Client: The target is the sulfur carrier protein CysO from the Asgard group.

Target sequence: MANVEIITFTRIKEIIGKKKFYYEANSIEDLLNSFFEKYGDILKDEILDNDGKIKKHYRIIVNGRNINILDGFRTKLNDGDMVALMPAIAGGN

Starting minibinder: DLEAINERIESLVKQRTTSAPNEALRLMADAQDYGIDRYLEVAAEGGSISEVEEGSESQRRYLRLIVLVVKLFQFISDNFVEILKNQ

Co-folded model of the target and the binder:
């Protein structure tokens, strides 16, 4: 299990109630499944679309990189990684 | 304080290392104590962050710069990093 730093912004921060905290997870899918179990369908419905994909207006960023350029949900996490759950602000066109 | 925020922004702008996107995100996370969430909401909706009027002139200037830097790094990560990796 890797100990990672979670940083949240805006709506996701409001749902989770914490802007910065440590969490143990081995991959993004492991992290998200644990979060959805802990924080409920309101978080799942905020982040994922009906197809189970990350909504276009959100980004999951590992060490400054969008998981879409890594391994997506299978992106492996390591000790000391920083995972940000934030809105897309760059315009995804 | 604003002077400390300004020094962090200047350091971040001068950085050309792979750690710069992480430092930008950490700076943005710290700025949540100074009201940056409204700027993030406006930017996420495609609005103009110059329309956010909360805070002092200096505070608004610094928060806008933080958002613009993070926006640039997110755009690069979303669109060009894989192209650059192939160079």
């Amino acid at each position: 299990m890797a100990n990672v730093e979670i940083i949240t912004f805006t709506r996701i921060k409001e749902i989770i109630g914490k802007k910065k905290f440590y969490y143990e997870a081995n991959s993004i899918e492991d992290l998200l499944n644990s979060f959805f179990e802990k924080y409920g369908d309101i978080l799942k419905d905020e982040i994922l679309d009906n197809d189970g994909k990350i909504k276009k207006h959100y980004r999951i960023i590992v060490n400054g990189r969008n998981i879409n350029i890594l391994d997506g949900f299978r992106t492996k996490l390591n000790d000391g990684d920083m995972v940000a759950l934030m809105p897309a602000i760059a315009g995804g066109n | 304080d604003l002077e400390a925020i300004n020094e962090r922004i200047e350091s971040l702008v001068k950085q050309r290392t792979t750690s710069a996107p992480n430092e930008a995100l950490r700076l943005m996370a710290d700025a949540q104590d100074y009201g940056i969430d409204r700027y993030l909401e406006v930017a996420a909706e495609g609005g103009s962050i110059s329309e956010v009027e909360e805070g002092s002139e200096s505070q608004r200037r610094y928060l806008r710069l933080i958002v613009l830097v993070v926006k640039l790094f997110q755009f690069i990560s979303d669109n060009f990093v894989e192209i650059l990796k192939n160079q």

Consultant: The structures are computed, and every verdict on binding is a prediction drawn from a modeled interface score, not a measurement.

Client: What does T18Q+V69S+F73L do to the binder?

Consultant: None of the original residues has a steady contact with the target. The mutant is predicted to be helpful and becomes the working design. L73 grazes target I61 and G64, while binder N22 and D37 gain hydrogen bonds to target N63 and the T10 backbone. The benefit may come from a small adjustment in fit, but no single mutation can be credited.

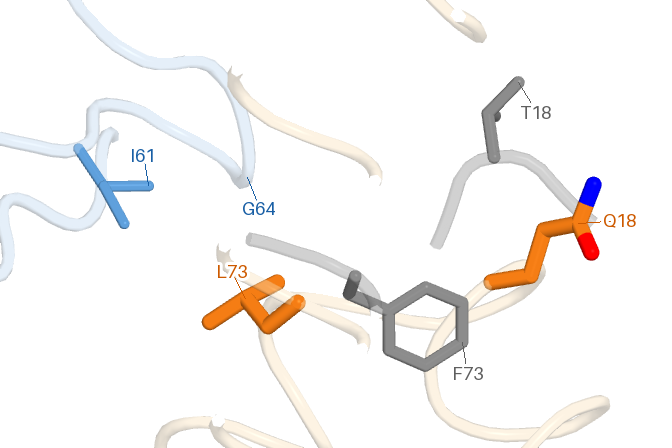
F73L and T18Q are shown with target I61 and G64, with old side chains gray, new ones orange and target residues blue. These views use one predicted model apiece and draw its polar contacts as dashes; the description keeps to bonds found in a majority of the models.

Client: How about L40R+E41F, in the binder's third helix?

Consultant: L40 rests against target F9, and E41 lies on target T10, near the like charge of E14. By the score, the pair is far inferior. The mutant has no reliable bound pose, so its contacts are unknown. Putting a charge against an aromatic patch is a plausible cause, though the bulky F41 could also contribute.

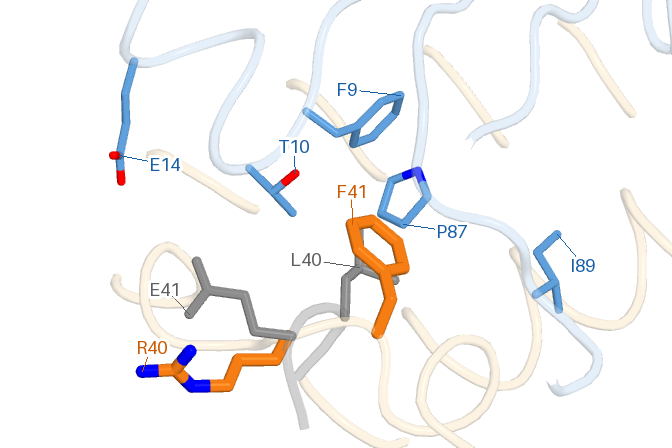
L40R and E41F are shown with target F9, T10, E14, P87 and I89.

Client: And L25D+D33N+Q87N?

Consultant: In the binder's second helix, L25 sits against target M82 and A84, and D33 forms a salt bridge with target K19. Binder Q87 has no lasting contact. This combination is predicted to be very harmful, and the model cannot place it confidently. Burying aspartate on a nonpolar surface is probably costly, and asparagine cannot keep the salt bridge.

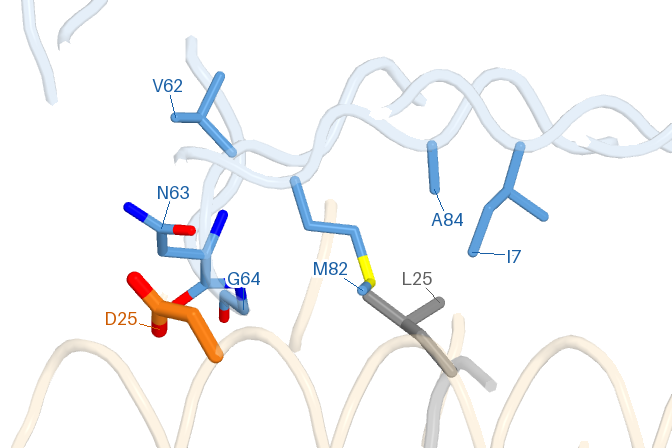
L25D is shown with target I7, M82, A84 and neighboring residues.

Client: What happens with D30E+I49G?

Consultant: Binder D30 pairs with target K20, while I49 lies in a loop without steady target contact. The mutant is far inferior by the score and has no dependable pose. Glutamate keeps the charge, so the contacts offer little explanation. Its extra length might matter, or glycine might loosen the binder's fold.

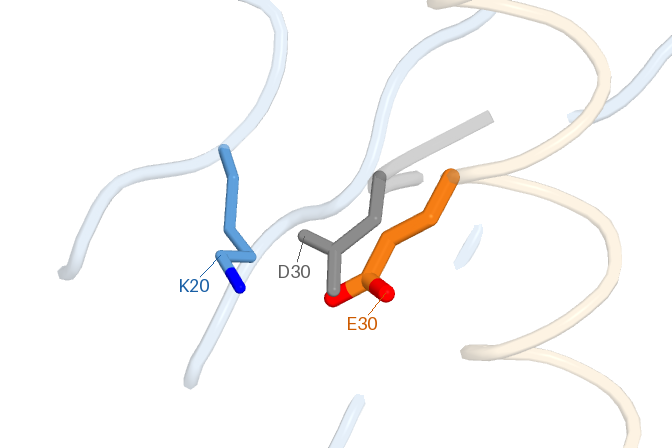
D30E is shown beside target K20.

Client: What about D37S+Q74I?

Consultant: Binder D37 makes a salt bridge with target K13 and a hydrogen bond to the T10 backbone. Q74, in the fourth helix, hydrogen bonds to the backbone of target P87, I89 and A90. Replacing both is predicted to be very harmful, leaving the binding arrangement uncertain. Serine lacks the charge and isoleucine's side chain cannot hydrogen bond, so two polar anchors probably go at once.

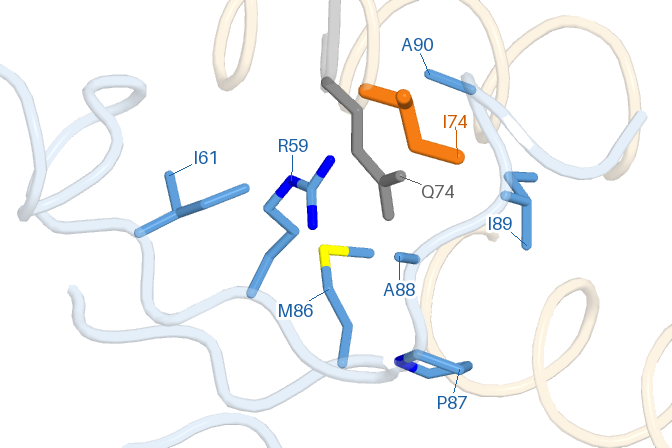
Q74I is shown with target R59, I61 and M86 through A90.

Client: How does Q74E+E82D compare?

Consultant: Besides those backbone bonds, binder Q74 touches target A88, whereas binder E82 has no regular partner. The score rates this mutant inferior. E74 retains bonds to target I89 and A90 but loses the one to P87, and binder S77 loses its contacts with target R65 and N66. Glutamine can both donate and accept hydrogen bonds, while charged glutamate only accepts, which may explain the poorer fit.

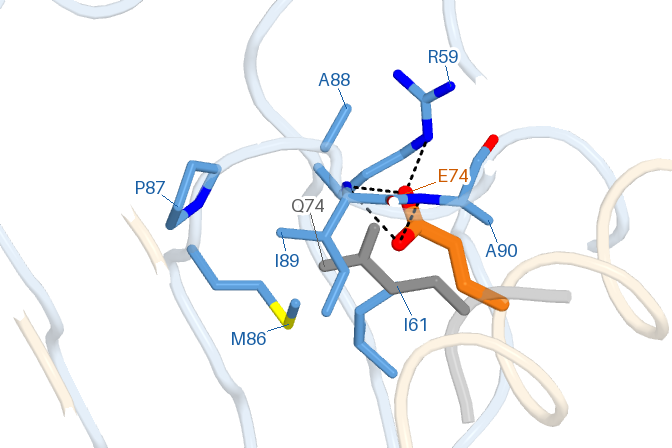
Q74E is shown with target R59, I61 and M86 through A90.

Client: What does D1S+Q18T do?

Consultant: Both are binder loop positions without steady target contact, and Q18T restores the starting residue. The mutant is superior by the score and becomes the working design. Neither new residue engages the target, but binder L25 gains contact with target M86, and A29 trades target I7 for F9. Any effect seems indirect, and the contacts do not reveal its cause.

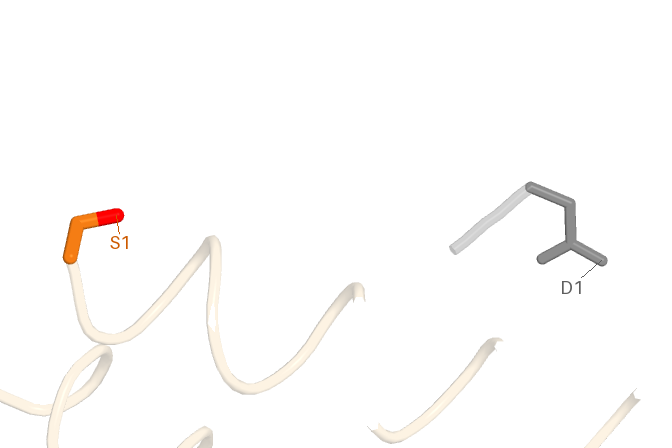
D1S is shown, with no target residue near enough to draw.

Client: And L40S+E45M?

Consultant: Binder L40 now touches target F9, T10 and P87, while E45 only brushes target H57. The pair is predicted to be very harmful, and no trustworthy pose emerges. Serine is small and polar, so it probably leaves uncovered the surface that leucine buries, although E45M may share the blame.

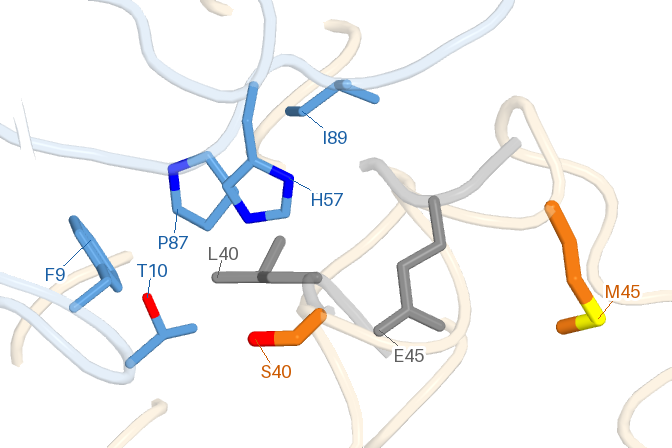
L40S and E45M are shown with target F9, T10, H57, P87 and I89.

Client: How does A4E+P21M fare?

Consultant: A4, in the binder's first helix, has no steady target contact, and P21, early in the second, lightly touches target G64. By the score, this mutant is far inferior. M21 settles against G64, but binder N22 loses its hydrogen bonds to target N63 and G64. Proline may help shape the start of this helix, though A4E is not ruled out.

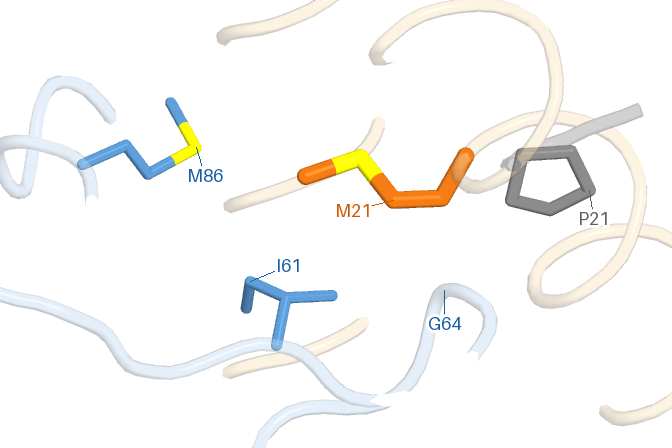
P21M is shown with target I61, G64 and M86.

Client: What about I36L+F75K?

Consultant: These residues, in the binder's third and fourth helices, make no sustained target contact. The change is predicted to be helpful, so it enters the working design. L36 and K75 make none either, but binder L25 adds target F9 and A84, and Q32 swaps a hydrogen bond to target K13 for one to the T10 backbone. The helices may sit slightly differently, though that is only an inference.

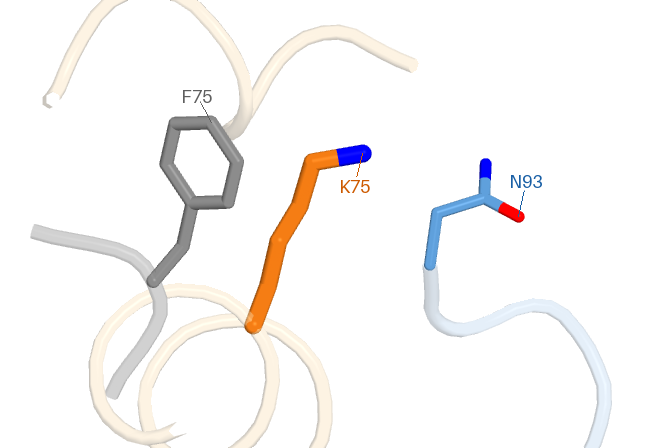
F75K is shown with target N93.

Client: What comes of N22K+E41R+Q74N?

Consultant: Binder N22 hydrogen bonds to target N63, and E41 remains near target E14. Q74 lies against target R59 and M86 and bonds to the P87 and I89 backbone. The mutant scores as far inferior. R41 gains a salt bridge with E14, but K22 trades the N63 bond for one to the target G80 backbone, and N74 loses M86 and the P87 bond. Asparagine may be too short here, and the new charge pair apparently cannot offset the losses.

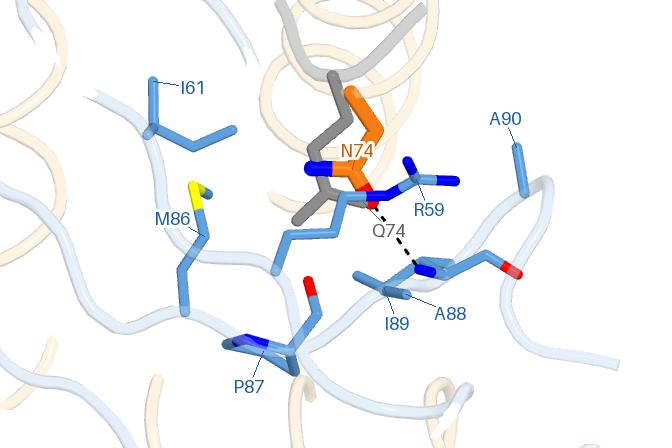
Q74N is shown with target R59, I61 and M86 through A90.

Client: And A43E+D78P?

Consultant: Binder A43 touches target I89, while D78 makes a salt bridge with target R59 and a hydrogen bond to N66. These mutations are predicted to be harmful. The pose shifts, with E43 still against I89 and P78 merely skimming target R65. Proline supplies neither of aspartate's polar interactions and may distort the helix, while glutamate is an unlikely match for isoleucine.

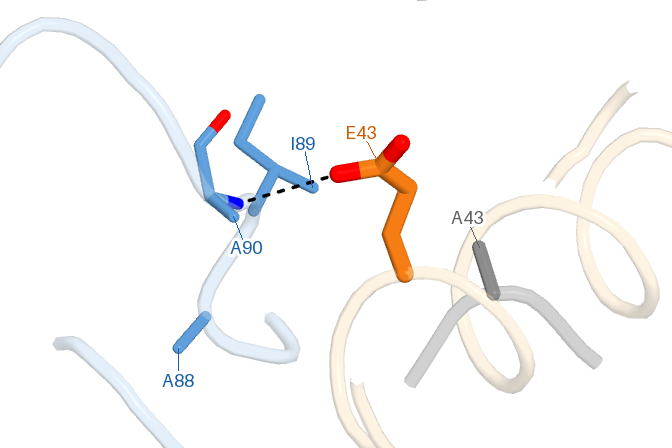
A43E is shown with target A88, I89 and A90.

Client: How about N22I+M28A+Q74W?

Consultant: Binder N22 bonds to target N63, M28 leans on target F9, and Q74 holds the target backbone at P87 and I89. The result is far inferior by the score. I22 touches target N63 and M82, A28 still meets F9, and W74 covers R59, I61 and M86, but the hydrogen bonds from positions 22 and 74 disappear. Nonpolar contact seems a poor substitute for them.

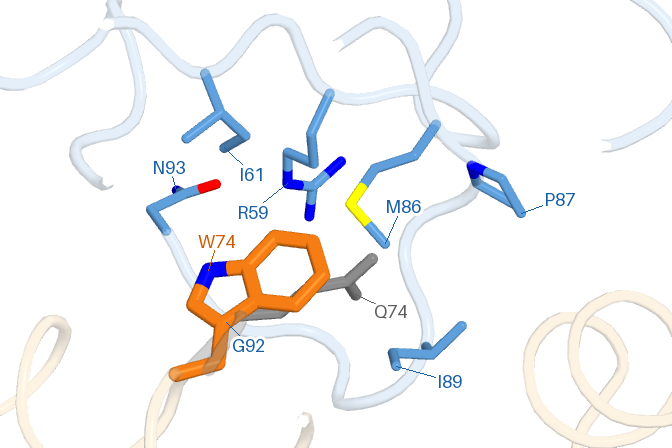
Q74W is shown with target R59, I61, M86, P87, I89 and nearby residues.

Client: What does D37A+L40A do?

Consultant: Binder D37 pairs with target K13, and L40 covers target F9 and T10. Trimming both is predicted to be very harmful, with no convincing pose. The third helix probably loses its grip when the charge and the hydrophobic bulk go together, but their shares cannot be separated.

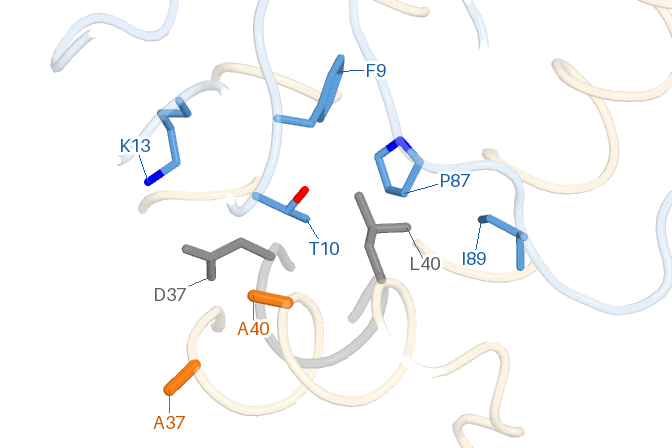
D37A and L40A are shown with target F9, T10, K13, P87 and I89.

Client: And Q32I+A43N+F80T?

Consultant: Binder Q32 hydrogen bonds to the backbone of target T8 and T10, A43 touches target I89, and F80 grazes target I69. The score puts this mutant far below the working design. I32 contacts target F9, K13 and K19 without those bonds, N43 bonds to the target A90 backbone, and T80 has no steady contact. Leaving the T8 and T10 backbone without its partner is a likely cost.

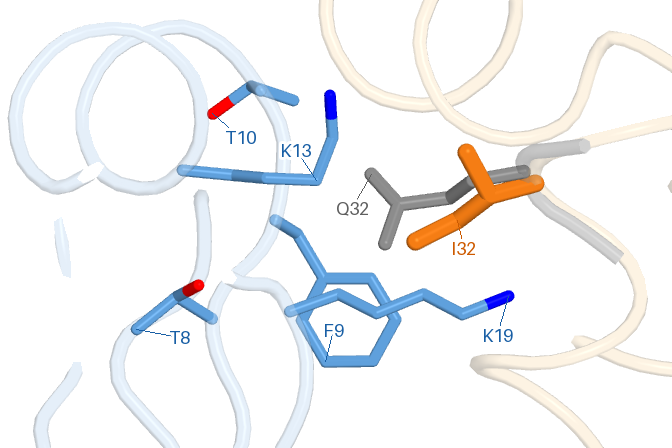
Q32I is shown with target T8, F9, T10, K13 and K19.

Client: What happens with L25F+D30L?

Consultant: Binder L25 nestles among target F9, M82, A84 and M86, and D30 pairs with target K20. This pair is predicted to be very harmful. F25 keeps those neighbors and adds target I7, but the pose moves, L30 makes no lasting contact, and binder N22 loses its bond to target N63. The ring may be too large, or the missing salt bridge may be responsible.

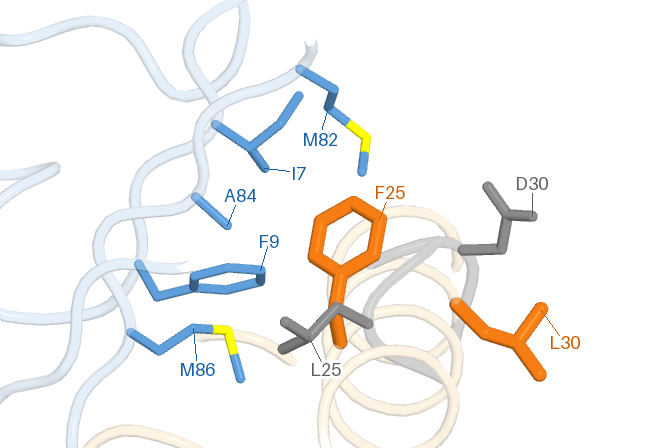
L25F and D30L are shown with target I7, F9, M82, A84 and M86.

Client: How does E41Q+F80L turn out?

Consultant: Binder E41 touches target T10 near the negative E14, and F80 has only glancing contact with target I69. The change is predicted to be harmless, with about the same score, and the working design stays as it is. Q41 just brushes T10, and L80 has no steady partner. Removing the like charge brings no evident gain, so both positions may be peripheral.

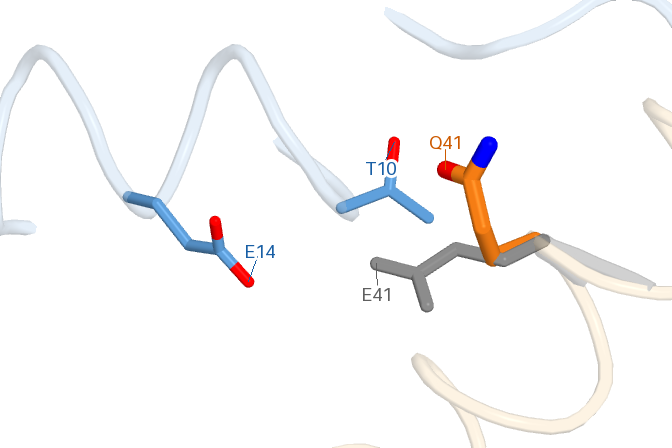
E41Q is shown with target T10 and E14.

Client: Which design is best overall?

Consultant: It is the working design, carrying D1S+I36L+V69S+F73L+F75K. It is far superior to the start by the score, and its predicted interface is confident.

Final sequence: SLEAINERIESLVKQRTTSAPNEALRLMADAQDYGLDRYLEVAAEGGSISEVEEGSESQRRYLRLIVLSVKLLQKISDNFVEILKNQ

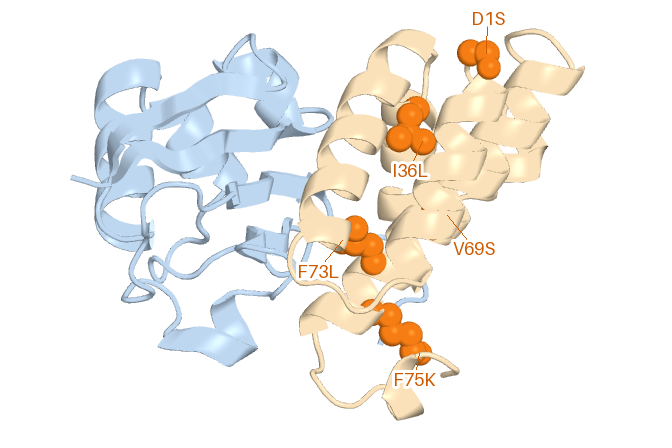
The final complex is shown with the target pale blue, the binder pale orange and side chains that differ from the start as orange spheres.

Client: What does this target want from a binder?

Consultant: The predictions favor a hydrophobic center flanked by well-placed polar groups. Leucine suits binder position 25, against target F9, M82, A84 and M86, and position 40, against F9 and T10. Glutamines at binder 32 and 74 reach the target backbone at T8 and T10 and at P87 and I89, while binder N22 bonds to target N63. Binder aspartates 30, 33, 37 and 78 meet target K20, K19, K13 and R59, respectively, and binder R26 pairs with target E5.

The predictions argue against charging or shrinking those leucines, replacing the glutamines, or giving up the salt bridges, and extra bulk is no sure remedy. Because the mutations come in groups, each assignment is an inference. The predicted gains all come from preserving these anchors and changing positions with little direct target contact.